# Minibinder swaps against a Mesangiospermae protein kinase domain-containing protein

The target is a protein kinase domain-containing protein from Mesangiospermae.

Target sequence: MHYMAPEARMAAHKLSPKCDVYSFGIVLLEMLTGRTPDNGGINSDGKGLESFVRKAFRQRRPLTEIIDPMLLQEVHAKKQVVRAFHIALNCTELDPEVRPKMRLVSDSLDRI

Starting binder sequence: MRKKSSRRLEEEIRDLRERLKSGEYFQRILFVLRFLARQAKGSKPSGDHLYNLFRILYRIFFN

In silico complex, binder last:
């Protein structure tokens, strides 16, 4: 449910390849932060992991506050982690037309 | 016989886990994500396909 794109949650006929891109982006955020989609944001406000991470980037919060602690041990990967976060945020854009196609996502991951 | 694809996927994942056993944590994440992205490129849209696949991979690689 929390991995489902907003437009698909509202109407099944809006299911498209861009919905899978959104779900992939949520998975990517979960793996980078160690947070589940339900627990990523402030509880009762209805906001999820995507909103939490996007707000953190907008506010320029230190990555040490949002990165999975297991990843913090790997200082060499910091730039790759940042690039992965940007891919995830693009994948989870509200407007499906703004989201990249899955081929572009795959190519971007190969070049990290 | 017809369960061959499910059993094959589990075997491929196990092989991947062994290859990543000594790898860095981020490289495990990246490898899983690249695998997921390749699986999604040719697939018809589904409300929960990637989520179901992710849960399987997560259990294998991180639990």
């Amino acid at each position: 449910m929390h991995y489902m794109a907003p437009e698909a949650r509202m109407a099944a006929h809006k299911l498209s390849p861009k919905c899978d891109v959104y779900s992939f982006g949520i998975v990517l955020l979960e793996m980078l932060t160690g947070r589940t989609p339900d627990n990523g944001g402030i509880n009762s406000d209805g906001k999820g992991l995507e909103s939490f991470v996007r707000k953190a980037f907008r506010q320029r919060r230190p990555l040490t506050e949002i990165i999975d602690p297991m990843l913090l041990q790997e200082v060499h990967a910091k730039k790759q982690v940042v690039r992965a976060f940007h891919i995830a945020l693009n994948c989870t854009e509200l407007d499906p037309e703004v989201r990249p196609k899955m081929r572009l996502v795959s190519d971007s991951l190969d070049r990290i | 016989m017809r369960k061959k694809s499910s059993r094959r996927l589990e075997e491929e994942i196990r092989d991947l886990r062994e290859r990543l056993k000594s790898g860095e944590y981020f490289q495990r994440i990246l490898f899983v994500l690249r695998f997921l992205a390749r699986q999604a490129k040719g697939s018809k849209p589904s409300g929960d396909h990637l989520y179901n696949l992710f849960r399987i991979l997560y259990r294998i690689f991180f639990n």

The structures and binding effects described here may be plausible, but all are computed and none is measured.

## Helix 2 and the acidic residues around the site

The first variant, Y25F+R38N+P45M, is less likely to bind than the starting design, by the model. At the start, binder Tyr25 in helix 2 hydrogen-bonds to target Asp68 and rests against Met70 and Leu71. Binder Arg38, farther along the helix, forms a salt bridge with target Asp110, and the binder's loop residue Pro45 lies against target Leu15, Ser16 and Pro17. The swaps remove a hydroxyl, a positive charge and a rigid ring together, and the model cannot place the variant reliably, so no single swap takes the blame. The starting design remains the template, the best design so far and the base for the next variant.

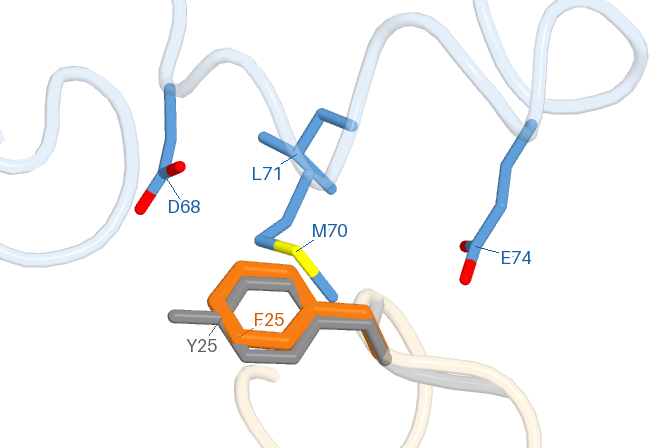
Y25F near target Asp68, Met70, Leu71 and Glu74, with the old side chain in gray, the new one in orange and target residues in blue. Here and below, any dashes link polar atoms that lie close in one sampled model; only those that persist from model to model count as bonds in the text.

Y25K leaves the predicted stability of the complex about the same. The lysine trades the hydrogen bond to target Asp68 for a salt bridge, while keeping the contacts with Met70 and Leu71 and the backbone hydrogen bond to Glu74. This suggests that a long nonpolar stem with a polar tip can stand in for the aromatic ring. The template keeps Tyr25.

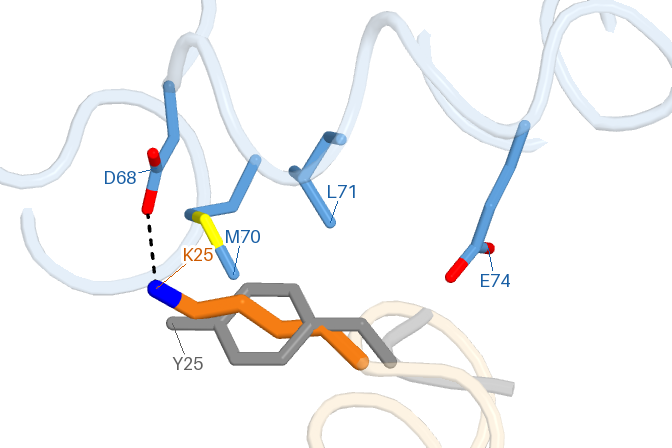
Y25K beside target Asp68, Met70, Leu71 and Glu74.

Y58R is predicted to stabilize the complex. Binder Tyr58, in helix 3, has no lasting contact with the target, whereas the arginine forms a salt bridge with target Glu30. Binder Tyr25 also settles against target Asp68. The likely gain is a charge pair at a previously idle position, and Arg58 enters the template.

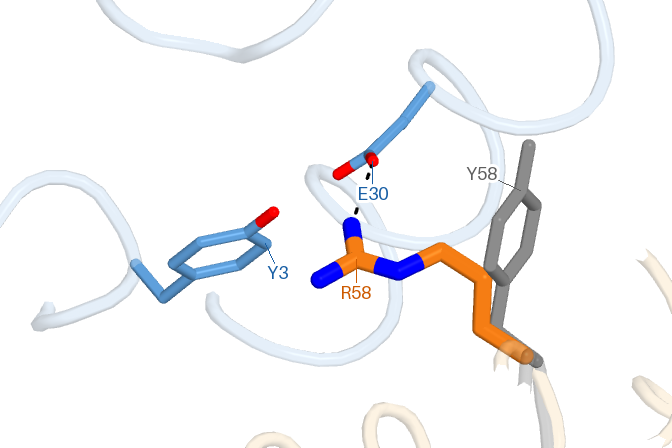
Y58R with target Tyr3 and Glu30.

## The Phe26 pocket and the Asp110 edge

With F26Y, the binder is far less likely to bind, by the model. Binder Phe26, in helix 2, sits among target Leu71, Ala77, Gln80 and Val81, and its backbone hydrogen-bonds to Glu74. The tyrosine variant has no dependable placement. Its added hydroxyl probably finds too little room, or no bonding partner, in this largely nonpolar pocket, and Phe26 stays.

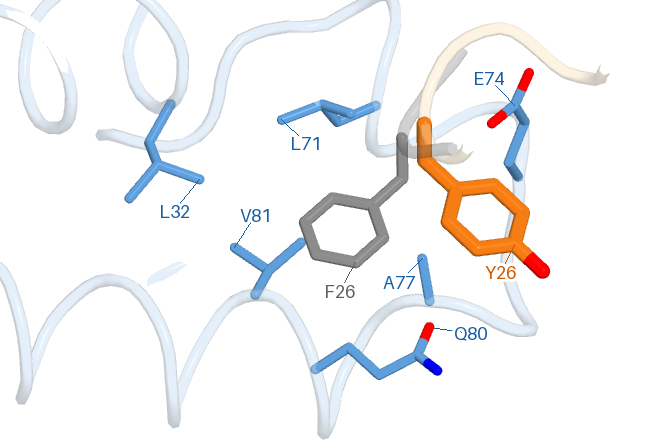
F26Y among target Leu32, Leu71, Glu74, Ala77, Gln80 and Val81.

E24Q+R34Q+R58Q makes no appreciable difference to the modelled chance of binding. In the binder's loop, Gln24 removes a negative charge near target Glu74 but only grazes that residue. Binder Gln34 gives up the arginine's salt bridge to target Asp110, though it hydrogen-bonds to Asp110 and the Leu109 backbone. Binder Gln58 loses the salt bridge to target Glu30, and binder Leu30 gains contact with target Leu109. Relief of a repulsion may offset the lost charge pairs, but the effects cannot be separated. None of these swaps is kept.

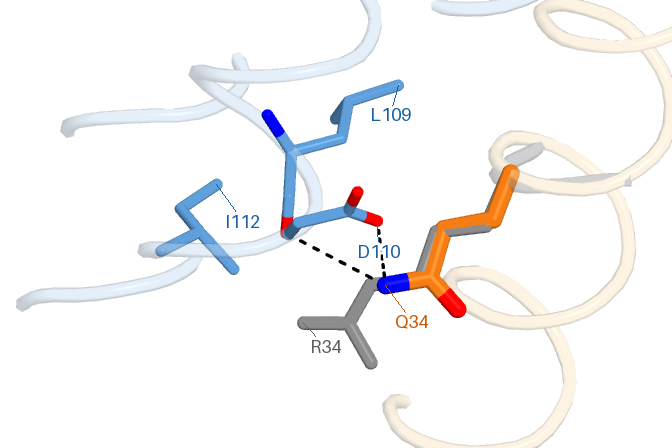
R34Q next to target Leu109, Asp110 and Ile112.

R34Y alone is predicted to destabilize the complex and is dropped. Binder Arg34, in helix 2, lies against target Leu109 and Asp110, hydrogen-bonds to their backbone and pairs with the Asp110 charge. With tyrosine there, the model finds no convincing arrangement of the complex. A stiff, bulky ring may fit this edge poorly, so the result need not mean that the charge is essential.

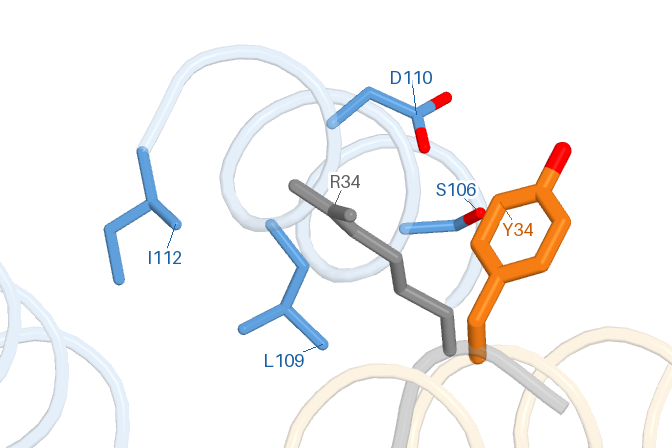
R34Y with target Ser106, Leu109, Asp110 and Ile112.

## The rim around target Glu74 and Asp68

By the model, E24S makes the binder more likely to bind. Binder Glu24 hydrogen-bonds to target His76 but holds its negative charge close to Glu74. Serine gives up the His76 bond and hydrogen-bonds to Glu74 itself. Turning a repulsion into a favorable polar contact plausibly explains the gain, and Ser24 joins Arg58 in the template.

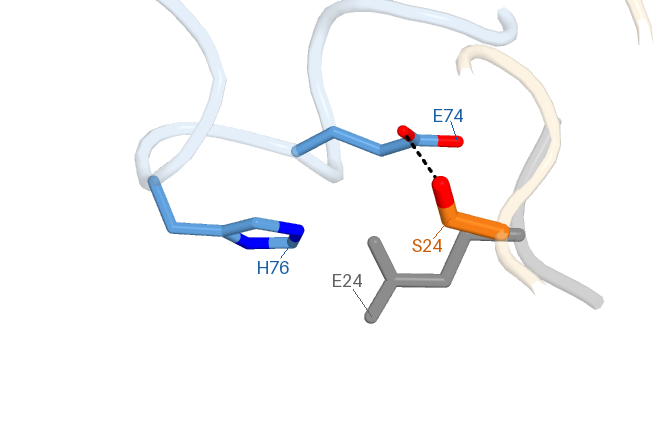
E24S near target Glu74 and His76.

A less stable complex is predicted for Y25T. Threonine still touches target Leu71 and keeps the backbone bond to Glu74, even adding another hydrogen bond there, but it loses the tyrosine's contacts with Asp68 and Met70. Since lysine keeps those partners and is tolerated, reach seems to matter at this position. Tyr25 is retained.

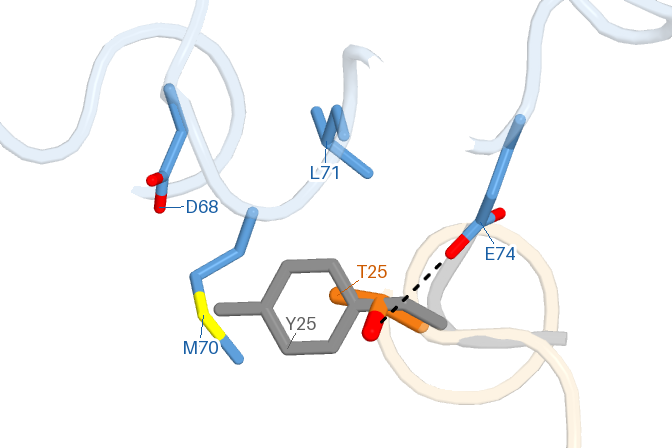
Y25T alongside target Asp68, Met70, Leu71 and Glu74.

## The two ends of helix 2

A40R is predicted to destabilize the complex severely. Binder Ala40, at the end of helix 2, rests on target Met102. Arginine keeps that contact and adds a salt bridge to target Asp20, but the binder's Ser46 loses its backbone hydrogen bond to Asp20 and its Arg34 loses packing against target Asp110. The long side chain appears to disturb the surrounding fit by more than a new charge pair can repay. The template keeps Ala40.

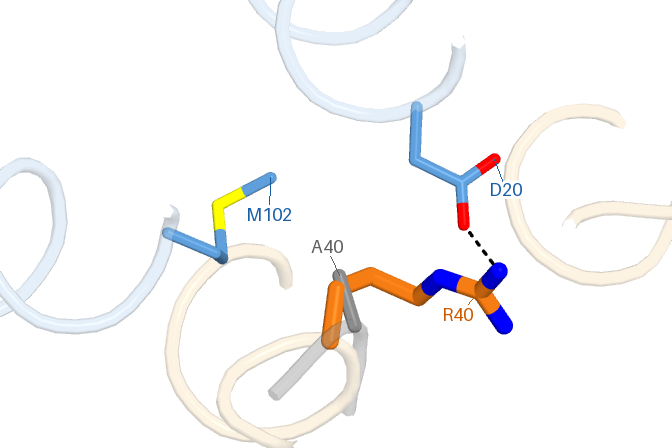
A40R with target Asp20 and Met102.

The variant S24L+F26R+A40L is much less likely to bind, by the model, and is set aside. It removes the serine that bonds to target Glu74, puts a charge where binder Phe26 meets target Leu71 and Val81, and enlarges the side chain facing target Met102. Burying arginine in a nonpolar pocket is a plausible cause, but with no trustworthy structure and several swaps at once, that remains a guess.

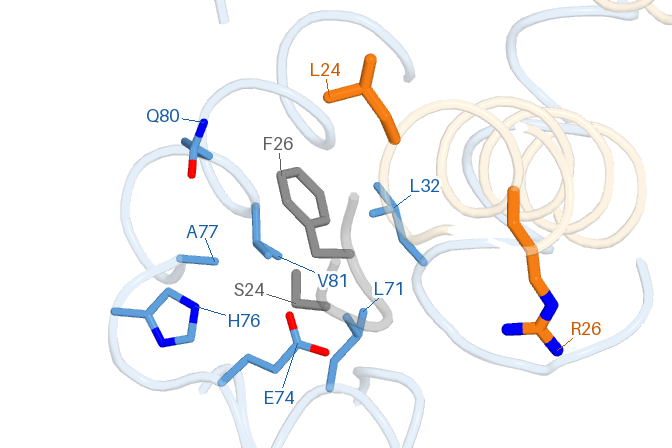
F26R and S24L, laid onto the earlier design's pose, near target Leu71, Glu74, His76, Ala77, Gln80 and Val81.

F26V lowers the predicted stability of the complex. Valine touches target Leu71, Glu74 and Ala77 and preserves the backbone hydrogen bond, but it no longer reaches Gln80 or Val81. Binder Arg34 also loses its bond to the backbone of target Asp110. Taken with the tyrosine result, this suggests that the pocket needs a side chain that is both large and nonpolar, and Phe26 stays.

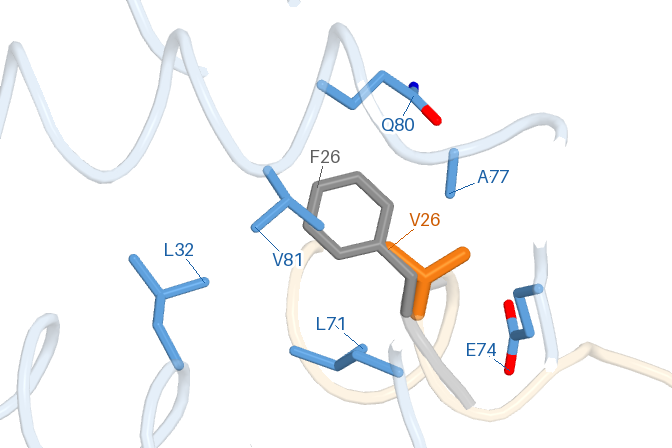
F26V among target Leu32, Leu71, Glu74, Ala77, Gln80 and Val81.

## The central hydrophobic face and its borders

For L30G+L50V+F54R, the model predicts a strongly destabilized complex. In the template, binder Leu30 touches target Ile112, binder Leu50 touches target Phe24, and binder Phe54 covers target Val27, Glu30 and Met31. The variant cannot be positioned with confidence. Glycine removes a side chain and may loosen helix 2, valine shortens a helix 3 contact, and arginine brings charge to a mostly nonpolar patch. Any of these could contribute, and none is carried forward.

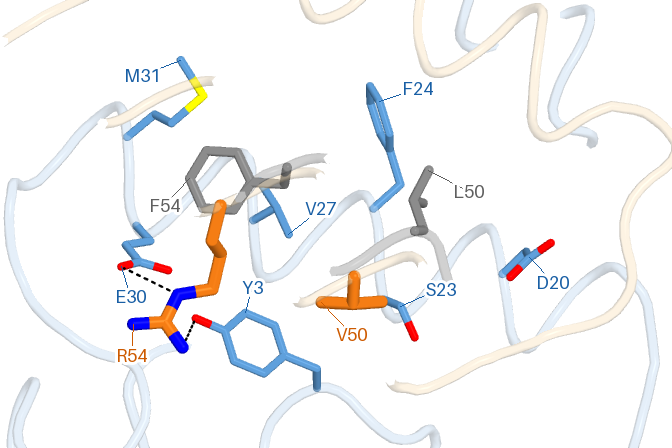
F54R and L50V facing target Tyr3, Asp20, Ser23, Phe24, Val27, Glu30 and Met31.

R34A+P45L is less likely to bind than the template, by the model. Binder Ala34 loses the arginine's salt bridge and hydrogen bonds and only brushes target Asp110. Binder Leu45 leaves the proline's seat on target Leu15, Ser16 and Pro17, making just a glancing contact with Asp20. Both sites lose contacts at once, so the cost cannot be assigned to either, and the pair is dropped.

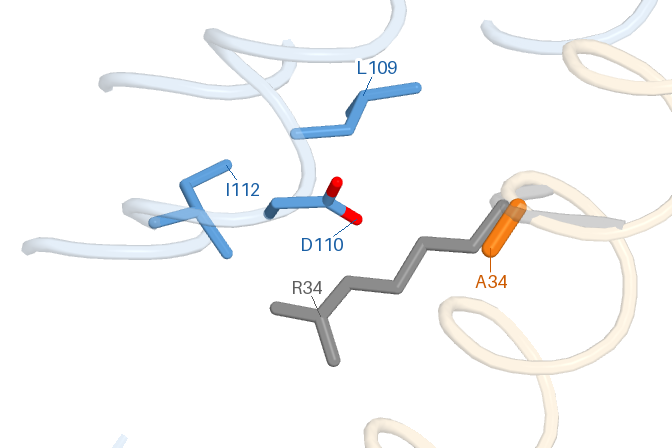
R34A beside target Leu109, Asp110 and Ile112.

A40W is expected to destabilize the complex. Tryptophan touches target Asp20 as well as the alanine's partner Met102, yet binder Leu36 and Leu50 both lose contact with target Phe24. As with arginine here, a local gain comes with losses elsewhere, which suggests that bulk at position 40 keeps the binder from seating closely. Ala40 remains.

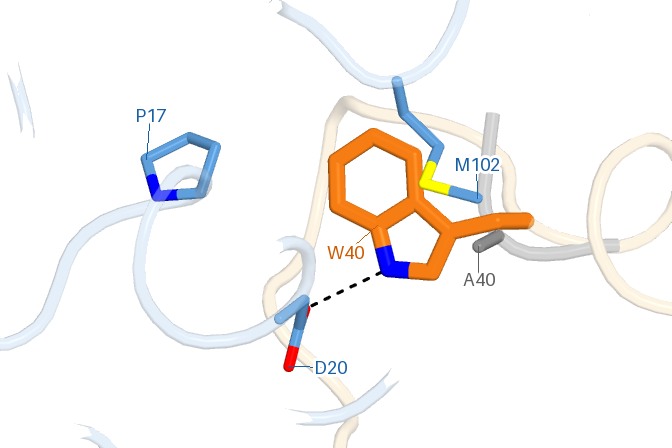
A40W near target Pro17, Asp20 and Met102.

## Helix 3 against target Tyr3 and Glu30

Y51I makes binding more likely, by the model. Isoleucine lies against target Tyr3 just as the tyrosine does, and binder Ser46 gains a hydrogen bond to target Asp20. A smaller nonpolar side chain may let helix 3 and the preceding loop settle better, though the contacts explain the gain only in part. Ile51 goes into the template.

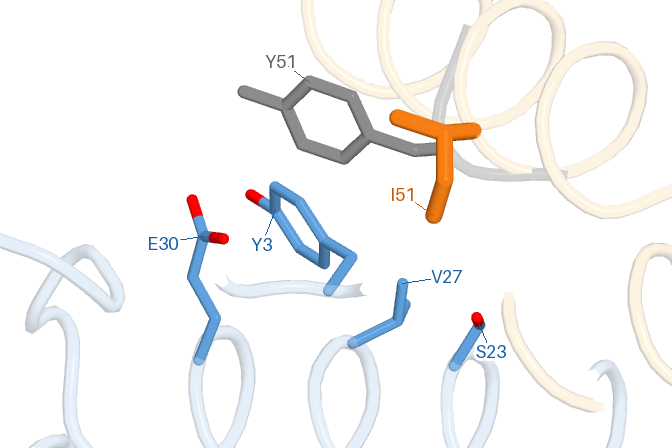
Y51I with target Tyr3, Ser23, Val27 and Glu30.

Together, L33A+F54W are predicted to stabilize the complex. Binder Trp54 keeps the phenylalanine's contacts with target Val27, Glu30 and Met31, extends to Tyr3, and hydrogen-bonds to Tyr3 and Glu30. Binder Ala33 gives up the leucine's contacts with target Phe24, Leu28 and Met31 and touches Leu109 instead. Nearby, binder Phe26 gains target Ala84 and Ile112, and binder Ile29 gains target Leu32, although binder Ser46 loses its hydrogen bond to target Asp20.

The indole's broad ring and hydrogen-bond donor seem suited to this mixed surface, and the smaller residue at 33 may let helix 2 sit deeper. Neither swap is tested alone, so they share the credit and both are carried forward.

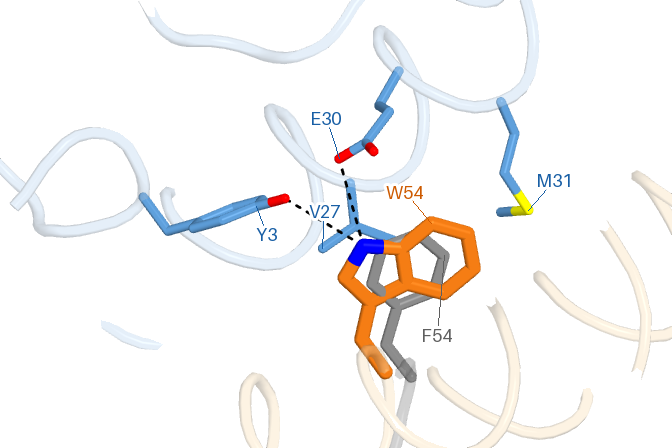
F54W against target Tyr3, Val27, Glu30 and Met31.

## The binder loop near target Asp20

S46A is predicted to leave the complex about as stable as before. Binder Ser46 now only skims target Leu15 and Asp20, while alanine makes a backbone hydrogen bond to Asp20. Binder Lys41 gains contact with target Met102 and Ser106, and binder Leu50 loses target Ser23. The serine hydroxyl appears dispensable in this setting, and the template is unchanged.

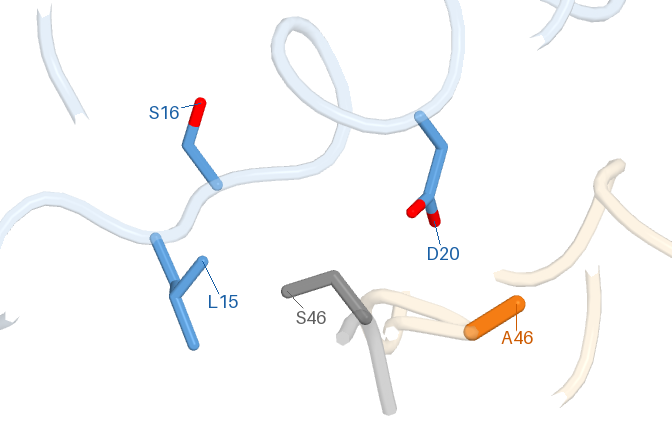
S46A near target Leu15, Ser16 and Asp20.

The model rates R34A+S46T+I51L as more likely to bind. Binder Ala34 keeps contact with target Leu109 but loses the arginine's hydrogen bonds and its salt bridge to Asp110. Binder Thr46, like the serine, hardly meets target Asp20, and binder Leu51 takes over the isoleucine's contact with target Tyr3. Elsewhere, the binder's Leu36, Ala37 and Leu50 gain contact with target Val27, Met102 and Asp20, respectively, while its Val32, Ala33 and Ala40 lose target Met31, Leu109 and Met102.

The helices seem to shift on the surface, but these exchanges do not clearly explain the gain. R34A also appears in the unfavorable pairing with P45L, so its own effect is unresolved. All three swaps enter the template.

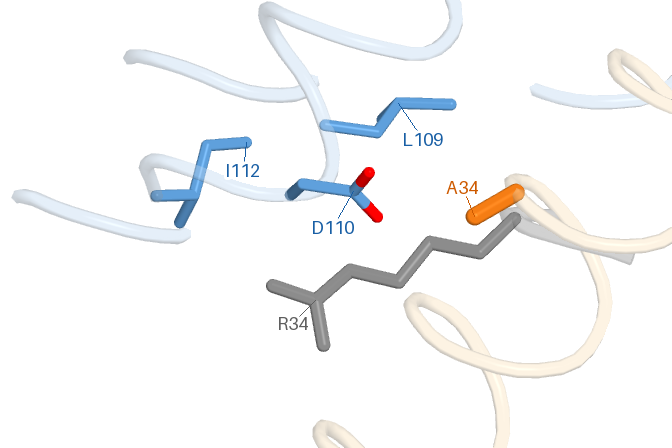
R34A with target Leu109, Asp110 and Ile112.

With G47S, the modelled likelihood of binding is essentially unchanged. Binder Gly47 has only a marginal contact with target Asp20, and serine makes no persistent contact. This loop position seems to contribute little to the interface, and the glycine stays.

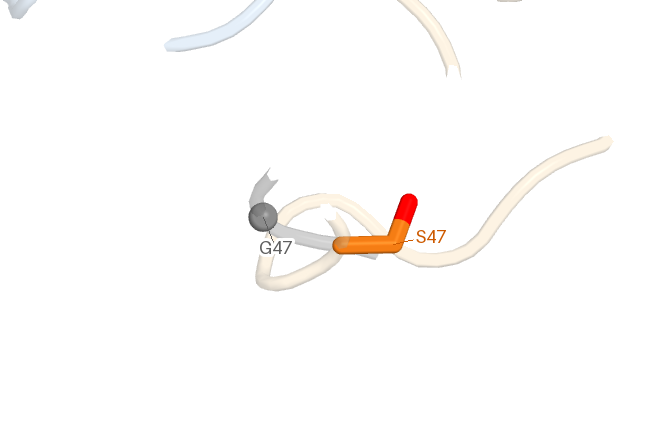
G47S in the binder, with no target residue close enough to be drawn.

## The whole interface

The best design overall is the template produced by R34A+S46T+I51L. It differs from the starting binder by E24S+L33A+R34A+S46T+Y51L+F54W+Y58R. By the model it is far more likely to bind than the start, and its interface is predicted with confidence.

Final binder sequence: MRKKSSRRLEEEIRDLRERLKSGSYFQRILFVAAFLARQAKGSKPTGDHLLNLWRILRRIFFN

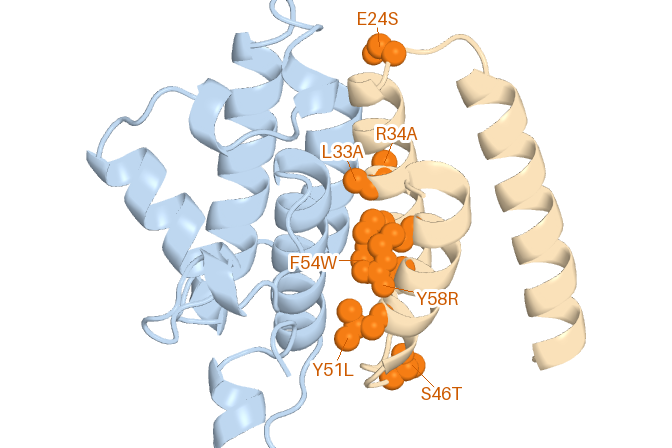
The whole final complex, with the target in pale blue, the binder in pale orange and the side chains that differ from the start as orange spheres.

The predictions favor a nonpolar face built from helices 2 and 3. Binder Phe26 fills the pocket formed by target Leu71, Gln80, Val81, Ala84 and Ile112. The binder's Ile29, Leu36, Ala37, Leu50 and Phe62 cover the surface around target Phe24, Val27 and Met31. Tryptophan at binder position 54 is favored in combination with alanine at 33, as is an aliphatic residue at 51 against target Tyr3. Position 40 does best as alanine.

Around that face, the predictions favor partners for the target's acidic residues: serine at binder position 24 for Glu74, a long side chain with a polar tip such as tyrosine or lysine at 25 for Asp68, and arginine at 58 for Glu30. Binder Arg38 still pairs with target Asp110, and binder Pro45 still rests on target Leu15, Ser16 and Pro17, though neither is tested alone. The salt bridge from binder position 34 is dispensable in the final setting.

On the binder, the model disfavors an acid at 24, a short side chain such as threonine at 25, a smaller or hydroxyl-bearing residue at 26, tyrosine at 34 and bulk at 40. An added contact, even a salt bridge, is best judged by what happens to the predicted fit around it.